Substitutions in an antibody Fv designed against a molybdopterin synthase sulfur carrier subunit

The target is the molybdopterin synthase sulfur carrier subunit from Bacillaceae.

Target sequence: MNKVLFFAHLRDAVGKELIEINASGKTVGELKEELTEKYHLPRMETVMTAINEEFASNDEVIQDGDEIAFIPPVSGG

Starting Fv, with the heavy (H:) and light (L:) chains each numbered sequentially: VH: QVQLVQSGAEVKKPGASVKVSCKASGYTSTTYDMNWVRQAPGQGLEWMGEILIKFGIYYYDEKFQGRVTMTRDTSISTAYMELSRLRSDDTAVYYCARLFHEGGTRKMYWGQGTTVTVSS VL: DIQMTQSPSFLSASVGDRVTITCRASQSIEILVAWYQQKPEKAPKRLIYKASILLSGVPSRFSGSGSGTEFTLTISSLQPEDFATYYCQQLYLPIKTFGQGTKLEIK

Backbone model:
Amino acid sequence: MNKVLFFAHLRDAVGKELIEINASGKTVGELKEELTEKYHLPRMETVMTAINEEFASNDEVIQDGDEIAFIPPVSGG
Amino acid sequence: QVQLVQSGAEVKKPGASVKVSCKASGYTSTTYDMNWVRQAPGQGLEWMGEILIKFGIYYYDEKFQGRVTMTRDTSISTAYMELSRLRSDDTAVYYCARLFHEGGTRKMYWGQGTTVTVSS
Amino acid sequence: DIQMTQSPSFLSASVGDRVTITCRASQSIEILVAWYQQKPEKAPKRLIYKASILLSGVPSRFSGSGSGTEFTLTISSLQPEDFATYYCQQLYLPIKTFGQGTKLEIK
Repeated sequence: MNKVLFFAHLRDAVGKELIEINASGKTVGELKEELTEKYHLPRMETVMTAINEEFASNDEVIQDGDEIAFIPPVSGG
Repeated sequence: QVQLVQSGAEVKKPGASVKVSCKASGYTSTTYDMNWVRQAPGQGLEWMGEILIKFGIYYYDEKFQGRVTMTRDTSISTAYMELSRLRSDDTAVYYCARLFHEGGTRKMYWGQGTTVTVSS
Repeated sequence: DIQMTQSPSFLSASVGDRVTITCRASQSIEILVAWYQQKPEKAPKRLIYKASILLSGVPSRFSGSGSGTEFTLTISSLQPEDFATYYCQQLYLPIKTFGQGTKLEIK
């Protein structure tokens, strides 16, 4: 099982601060695509991903027990 | 239950700084975002910024860039907003607010507000 | 940043009236708007998010609609407790700007 954390406007779009799903074996990119479809998430291609508090690329493969966080980029400035 | 309790009212002179605290109780997770919103007397709501408590990452409205600092101390479940180089038009009520997930129902909680008065 | 412009800024109405408040975004925000009610000397209360979803405990006389750049909040039969200031807020970008507000007063 994986915890997926949403921050900033993504949290408003999902309506929850976290969800629990089985994403083991999927890439970060595959997970982003799946969640974008399910929750109608805006602009996920610009969102940074952290796995266990370390930033990860879209190609990274998720493992069982990983905690995934989606963090929108700072806008402005 | 979930509560956000803010520090008390402050009176400041122009050029000073103010640091408002917002202590969360009834929920100890660090996965939330803390929003700061202010309202000048007789005026509308003004979103100031947000801090992602878990990561310490923040988003500030450009109006406050260079004057606002949002921090947190997760050991005491407290978020802070500091506004520097105060002017008379910073006189306002300052609110903290956060979204909580509880029982599958999304709720938004607000602090009681902190009045900051800037006068000479 | 996305600017949110409400109209009207001020509305006078009677108990029992249907009222509609409009919010326009400076660019498309899809359905990612929230509506708030604020009474004097109190913190705001979120009524609606994602344009049309009512939060728990919000009376059914409140409704929201719209997508893209135009959004409405409607009160179908105004009650005495509904006299307040109403705000929209965009939830599309991390900088979550509010509209300037609409004050609803008794006629």

Every structure and binding outcome described here is a computational prediction, not a measurement.

1. The first variant introduces H:p.Asp33Ile into the starting design, which serves as the initial template. H:Asp33, in CDR-H1, lies against target Phe7, hydrogen-bonds to the Ala8 backbone and forms a salt bridge with Arg11. The sequence containing this substitution is predicted to bind more loosely, and the template is kept. No reliable pose emerges, but the likely cost is that isoleucine can supply neither polar interaction.

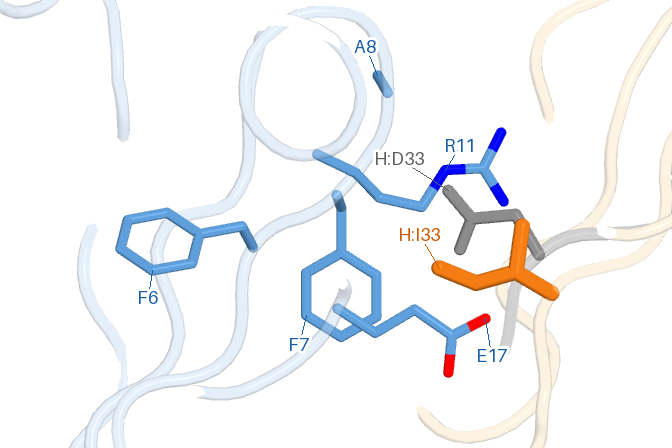
H:p.Asp33Ile near target Phe7, Ala8 and Arg11, with the old side chain in gray, the new one in orange and target residues in blue. Throughout, dashed lines are the polar contacts of just the one model drawn; the text counts only contacts that most of the models share.

2. H:p.His101Glu in CDR-H3 is paired with L:p.Leu93Thr in CDR-L3. The histidine rests against target Lys16 and Glu17, while the leucine only grazes target His9 and Arg43. In predicted binding, the variant is improved, and it becomes the template. H:Glu101 keeps the Lys16 contact, and L:Thr93 remains peripheral. A carboxylate beside a lysine may be favorable, although neither substitution is tested alone.

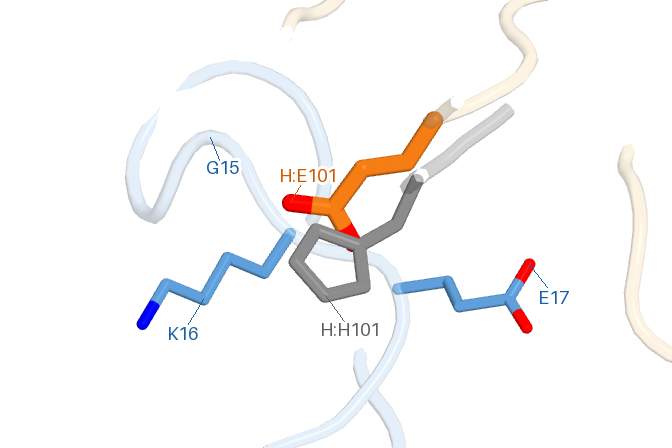
H:p.His101Glu beside target Gly15, Lys16 and Glu17.

3. H:p.Thr31Val alters a CDR-H1 residue whose backbone hydrogen-bonds to target Arg11. The variant's computed affinity appears about the same as that of the template, which is retained. H:Val31 makes no persistent contact and H:Glu50 leaves target Ala8, while H:Arg98 gains a salt bridge to target Glu17. These losses and the gain may roughly cancel.

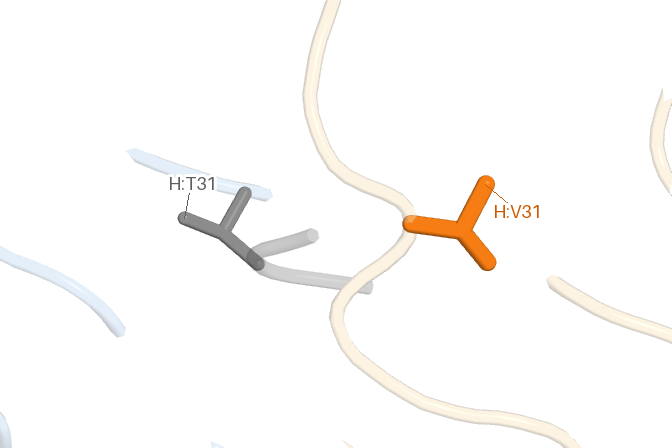
H:p.Thr31Val, with the old binder superposed on the new pose and no target residue near enough to draw.

4. H:p.Thr31Glu is combined with L:p.Pro94Ser. H:Thr31 has its backbone bond to target Arg11, and L:Pro94, in CDR-L3, sits against target His9. The sequence with both is predicted to bind less tightly and is not adopted. H:Glu31 only brushes target Glu17, which pairs with H:Arg98. L:Ser94 hydrogen-bonds to target His9, but L:Tyr92 loses its backbone bond to that residue. Like charges near Glu17, or a more flexible loop without proline, could each be responsible.

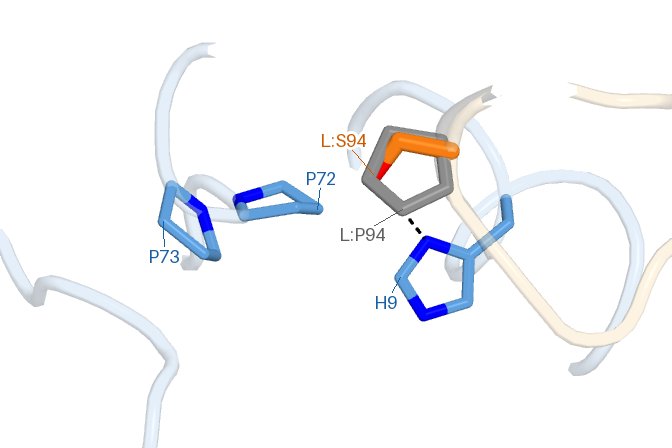
L:p.Pro94Ser with target His9, Pro72 and Pro73.

5. H:p.Tyr32Arg in CDR-H1 accompanies H:p.Tyr59Leu in CDR-H2. H:Tyr32 scarcely reaches target Arg11, whereas H:Tyr59 covers target Ala8, Pro72, Pro73 and Val74 and hydrogen-bonds to the Pro72 backbone. Modelled binding is severely impaired, so the template stands. The variant cannot be placed on the target with confidence. Leucine lacks the ring and hydroxyl that suit this nonpolar stretch and its exposed backbone, though a new arginine near target Arg11 may also contribute.

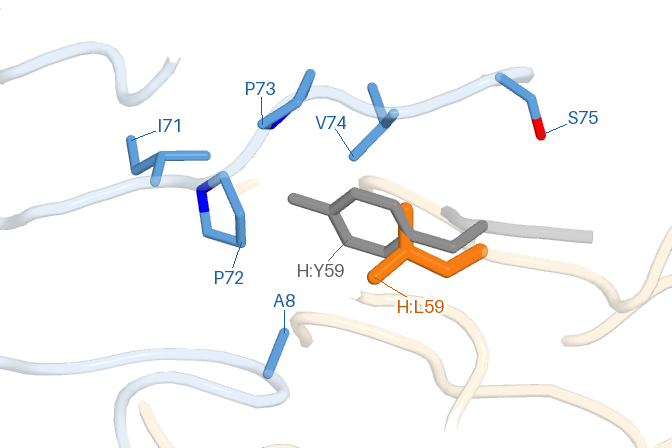
H:p.Tyr59Leu with target Ala8 and the segment from Ile71 to Ser75.

6. L:p.Tyr49Asn replaces a framework residue that lies against target Gly15. Predicted affinity seems about level with that of the template, which stays in place. L:Asn49 hydrogen-bonds to the backbone of target Asp12, and this polar contact plausibly compensates for the packing of the ring.

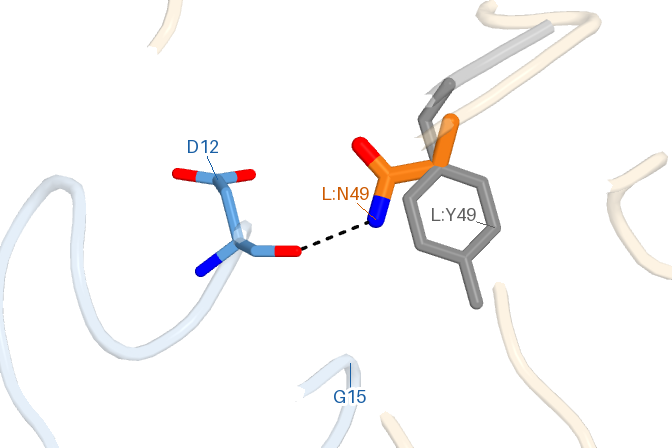
L:p.Tyr49Asn beside target Asp12 and Gly15.

7. H:p.Glu50Phe changes a CDR-H2 residue in contact with target Ala8. The sequence containing it is predicted to bind far more loosely and is set aside. With no dependable pose, contacts cannot explain the result. One possibility is that a rigid aromatic ring does not fit the space beside Ala8.

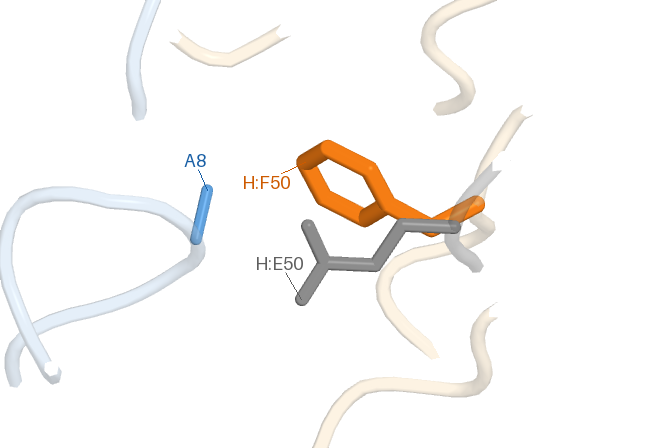
H:p.Glu50Phe next to target Ala8.

8. L:p.Tyr49His returns to the framework tyrosine that meets target Gly15. In predicted binding, the variant is essentially unchanged, and the template is kept. H:His49 is not involved; the new side chain, L:His49, touches target Asp12 and hydrogen-bonds to its backbone, while L:Lys50 gains a bond to the backbone of target Tyr39. As with asparagine, the position seems to exchange one modest interaction for another.

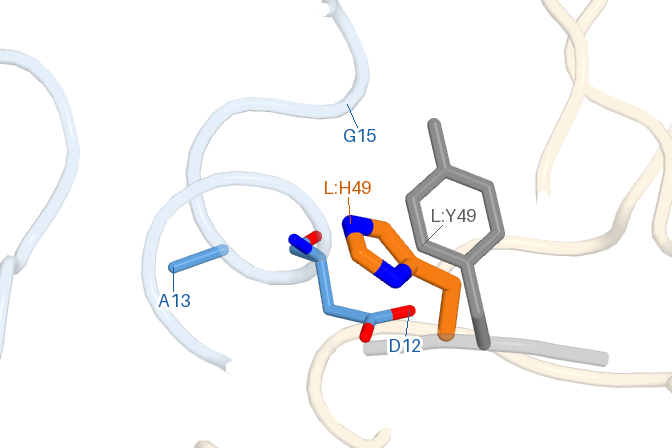
L:p.Tyr49His with target Asp12, Ala13 and Gly15.

9. H:p.Asp33Pro is made together with H:p.Arg106Leu. In this template, H:Asp33 touches target Phe7 and bonds to the Ala8 backbone, while H:Arg106, in CDR-H3, lies on target Gly15 and bonds to its backbone. Computed affinity appears about the same as the template's, and the pair is not carried forward. H:Pro33 contacts target Phe7 and Arg11, and H:Leu106 spans target Arg11, Gly15 and Lys16. H:Tyr32 gains a hydrogen bond to target Glu17, but H:Glu50 and H:Lys54 leave target Ala8 and Phe7, respectively. The level result could conceal opposing effects.

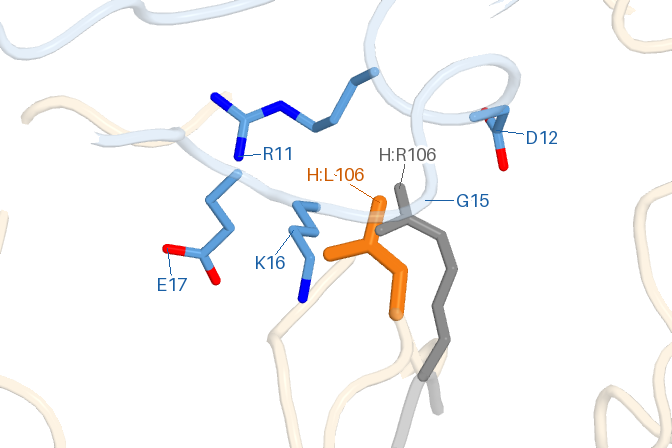
H:p.Arg106Leu among target Arg11, Asp12, Gly15, Lys16 and Glu17.

10. H:p.Tyr32Thr shortens a CDR-H1 side chain that only skims target Arg11. The resulting sequence is predicted to bind about as tightly as the template, which is retained. H:Thr32 is equally marginal to Arg11, suggesting that the ring contributes little in this pose.

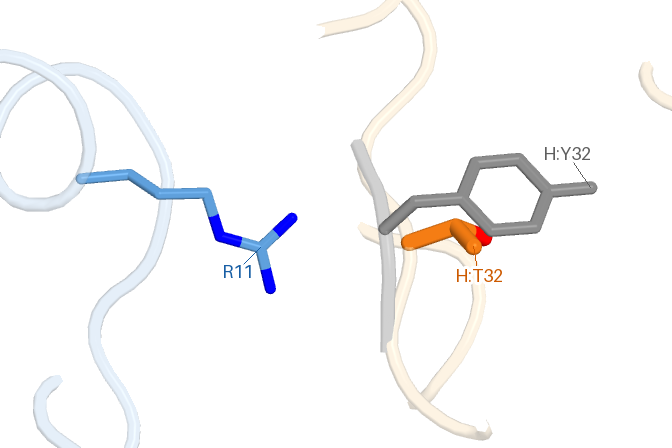
H:p.Tyr32Thr near target Arg11.

11. H:p.Glu101Lys reverses the charge of the CDR-H3 residue lying against target Lys16. Modelled binding is greatly impaired, and the template keeps its glutamate. No trustworthy pose is obtained. Repulsion between the two lysines is a reasonable inference, consistent with the predicted gain when glutamate enters in variant 2.

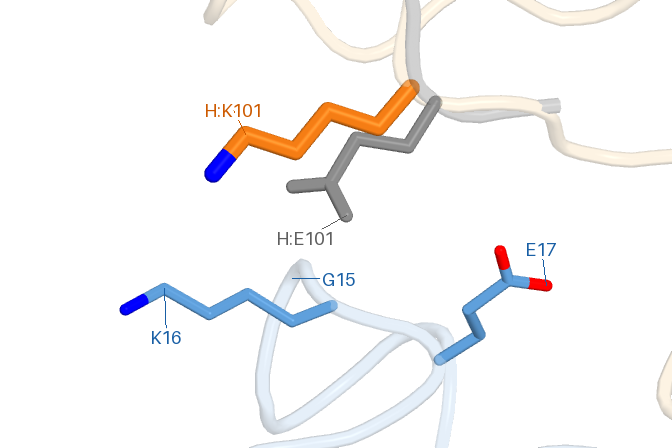
H:p.Glu101Lys beside target Gly15, Lys16 and Glu17.

12. H:p.Thr31Ser is paired with H:p.Lys54Ala. H:Thr31 bonds through its backbone to target Arg11, while H:Lys54, in CDR-H2, runs along target Leu5, Phe7 and Glu53 and forms a salt bridge with Glu53. Predicted affinity appears lower than the template's, and neither substitution is kept. Neither new residue holds a lasting contact, although H:Arg98 again pairs with target Glu17. Since valine is tolerated at H:31, the loss of lysine's long chain and charge is the likelier cause, but it is not isolated here.

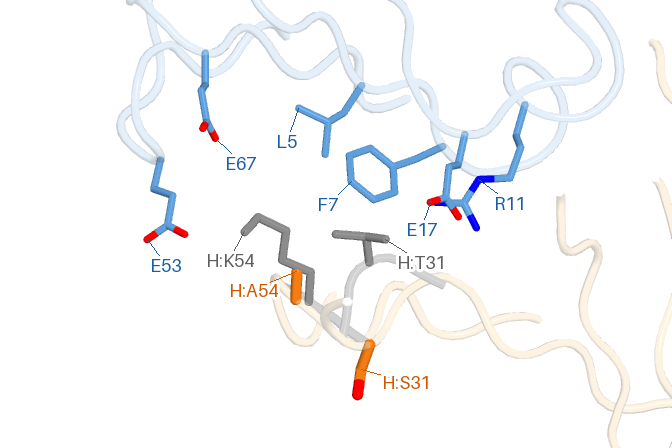
H:p.Thr31Ser and H:p.Lys54Ala with target Leu5, Phe7, Arg11, Glu17, Glu53 and Glu67.

13. L:p.Leu91Val shortens a CDR-L3 residue that abuts target Asp12. The sequence containing it is predicted to bind far more tightly and becomes the template. L:Val91 still meets Asp12, and L:Tyr92 gains a hydrogen bond to target Arg43. Target His9 loses its bond to the L:Tyr92 backbone and its contact with L:Lys96, and H:Lys54 leaves target Phe7. The smaller, beta-branched side chain may let the loop settle more favorably, but the contacts alone do not explain so large a gain.

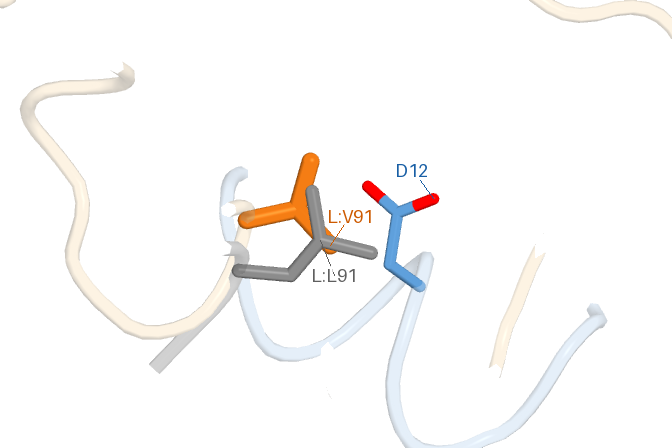
L:p.Leu91Val next to target Asp12.

14. H:p.Tyr27His in CDR-H1 is combined with L:p.Tyr49Leu. H:Tyr27 hydrogen-bonds to target Glu17, and L:Tyr49 rests on target Gly15. In predicted binding, the variant is impaired, leaving the template as it is. H:His27 has no stable contact, L:Leu49 touches target Asp12, and L:Lys96 gains a salt bridge to the same aspartate. The cost may come from the lost Glu17 bond, or from leucine's inability to hydrogen-bond as asparagine and histidine do at L:49.

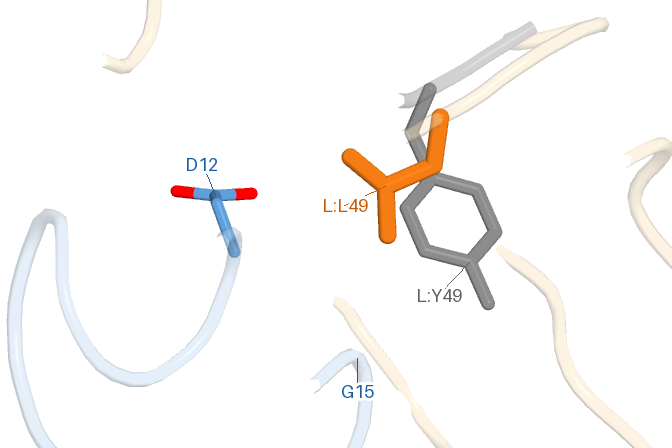
L:p.Tyr49Leu beside target Asp12 and Gly15.

15. H:p.Asp33Phe accompanies H:p.Glu101Trp. The aspartate contacts target Phe7 and bonds to the Ala8 backbone, while the glutamate now only grazes target Gly15 and Lys16. Computed affinity appears far lower than that of the template, which is kept. H:Phe33 meets target Phe7, Arg11 and Glu17, H:Trp101 meets target Lys16, and H:Tyr32 moves onto target Leu5, Phe7 and Leu18. H:Thr31 loses target Leu5 and Arg11, and H:Glu50 loses target Ala8. The added packing apparently fails to offset a rearranged CDR-H1 and the removal of both acids, though the substitutions' shares are unknown.

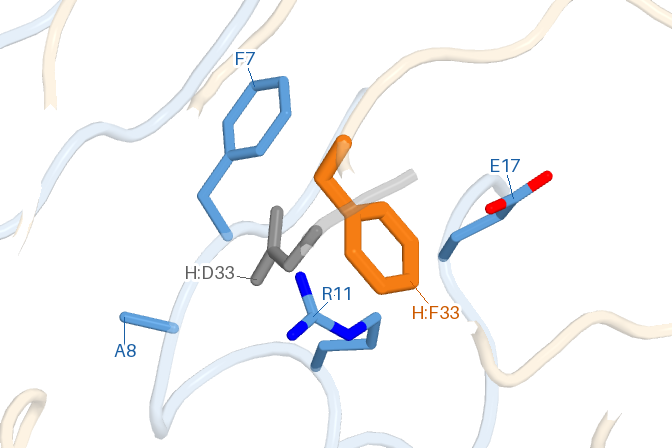
H:p.Asp33Phe with target Phe7, Ala8, Arg11 and Glu17.

16. H:p.Arg106Leu is now made alone, replacing an arginine that hydrogen-bonds to the backbone of target Gly15. This sequence is predicted to bind more tightly and becomes the template. H:Leu106 nestles against target Arg11, Gly15 and Lys16, and H:Glu101 gains a backbone bond to target Glu17, while L:Tyr49 leaves Gly15. Leucine probably suits the aliphatic stems of these basic residues better than another positive charge does. In variant 9, on an earlier template, H:Pro33 may have masked this benefit.

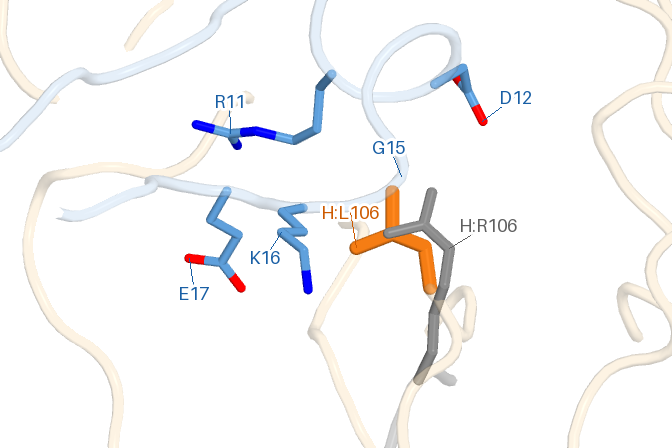
H:p.Arg106Leu with target Arg11, Asp12, Gly15, Lys16 and Glu17.

17. L:p.Leu32Val shortens a CDR-L1 residue that bridges target Ala13 and Pro42. Modelled binding is severely impaired, and the leucine stays. L:Val32 touches target Asp12 and Ala13 but no longer reaches Pro42. L:Tyr92 loses a hydrogen bond to target Arg43, and H:Thr31 and H:Phe55 leave target Leu5 and Glu53, respectively. Losses in both chains suggest that leucine's reach helps orient the whole Fv.

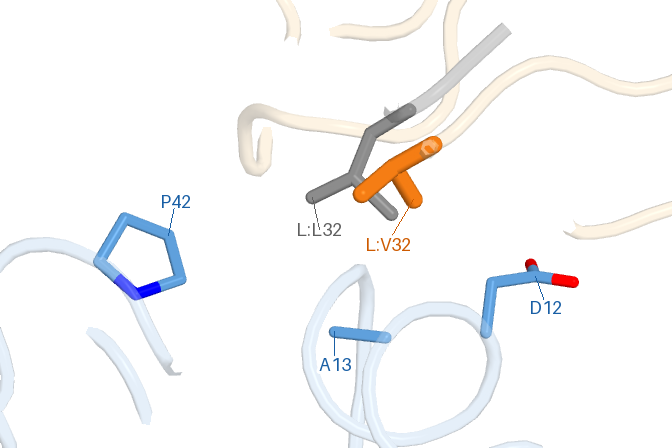
L:p.Leu32Val with target Asp12, Ala13 and Pro42.

18. H:p.Leu99Trp in CDR-H3 is paired with L:p.Tyr92Trp in CDR-L3. H:Leu99 lies against target Arg11, while L:Tyr92 covers target Pro42 and Arg43 and bonds to Arg43 through both backbone and side chain. Predicted affinity seems lower than the template's, and the pair is not adopted. Both tryptophans preserve the packing, but L:Trp92 keeps only the backbone bond. H:Tyr32 shifts onto target Leu5, Phe7 and Glu17, H:Thr31 loses target Leu5 and Arg11, and H:Asp33 loses its bond to target Ala8. Bulk at H:99 may displace CDR-H1, and the missing tyrosine hydroxyl may add to the cost.

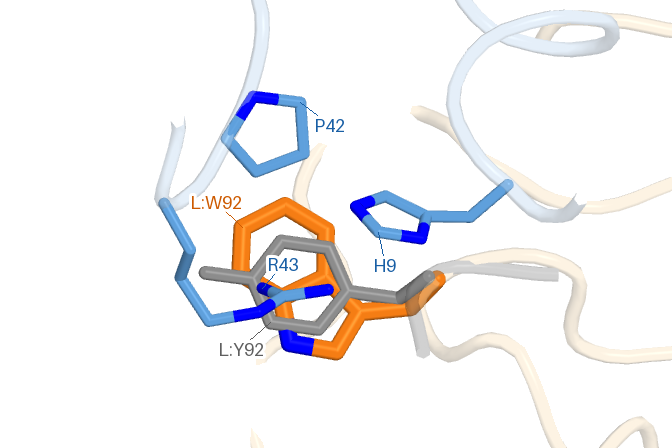
L:p.Tyr92Trp with target His9, Pro42 and Arg43.

The best design overall is variant 16, which carries H:p.His101Glu, H:p.Arg106Leu, L:p.Leu91Val and L:p.Leu93Thr. It is predicted to bind far better than the starting Fv, and its interface is modelled with confidence.

Final Fv: VH: QVQLVQSGAEVKKPGASVKVSCKASGYTSTTYDMNWVRQAPGQGLEWMGEILIKFGIYYYDEKFQGRVTMTRDTSISTAYMELSRLRSDDTAVYYCARLFEEGGTLKMYWGQGTTVTVSS VL: DIQMTQSPSFLSASVGDRVTITCRASQSIEILVAWYQQKPEKAPKRLIYKASILLSGVPSRFSGSGSGTEFTLTISSLQPEDFATYYCQQVYTPIKTFGQGTKLEIK

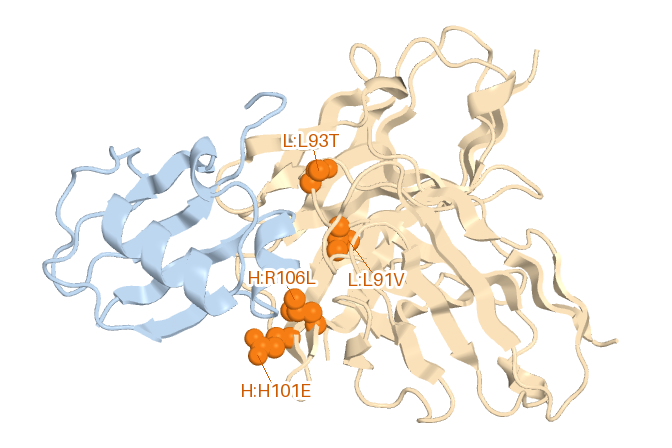
The final complex, with the target in pale blue, the binder in pale orange and the side chains that differ from the start as orange spheres.

The predictions favor aromatic and aliphatic CDR-H2 side chains over the target's nonpolar strands and C-terminal segment. H:Leu52 and H:Phe55 cover target Phe7, H:Phe55 and H:Ile57 meet target Ile71, H:Tyr59 spans target Pro72 to Val74, and H:Tyr58 pairs backbones with target Ser75 and Gly76. Alongside them, the long, basic H:Lys54 reaches target Glu53 and Glu67. The support for these positions comes from modelled contacts and, for H:54 and H:59, paired substitutions.

Along target Ala8 to Glu17, the predictions favor aspartate at H:33 for the Ala8 backbone, leucines at H:99 and H:106 against Arg11, and an acid at H:101 beside Lys16, with H:Arg98 and L:Arg46 balancing target Glu17 and Asp12. In the light chain, the preferred size depends on position: valine at L:91 against target Asp12, the longer leucine at L:32 to reach target Pro42, and tyrosine at L:92 to bond with target Arg43. H:31, H:32 and L:49 each tolerate some single substitutions. The predictions disfavor lysine at H:101, phenylalanine at H:50, bulky hydrophobic residues at H:33 and a shorter side chain at L:32, and no variant that introduces phenylalanine or tryptophan improves computed binding.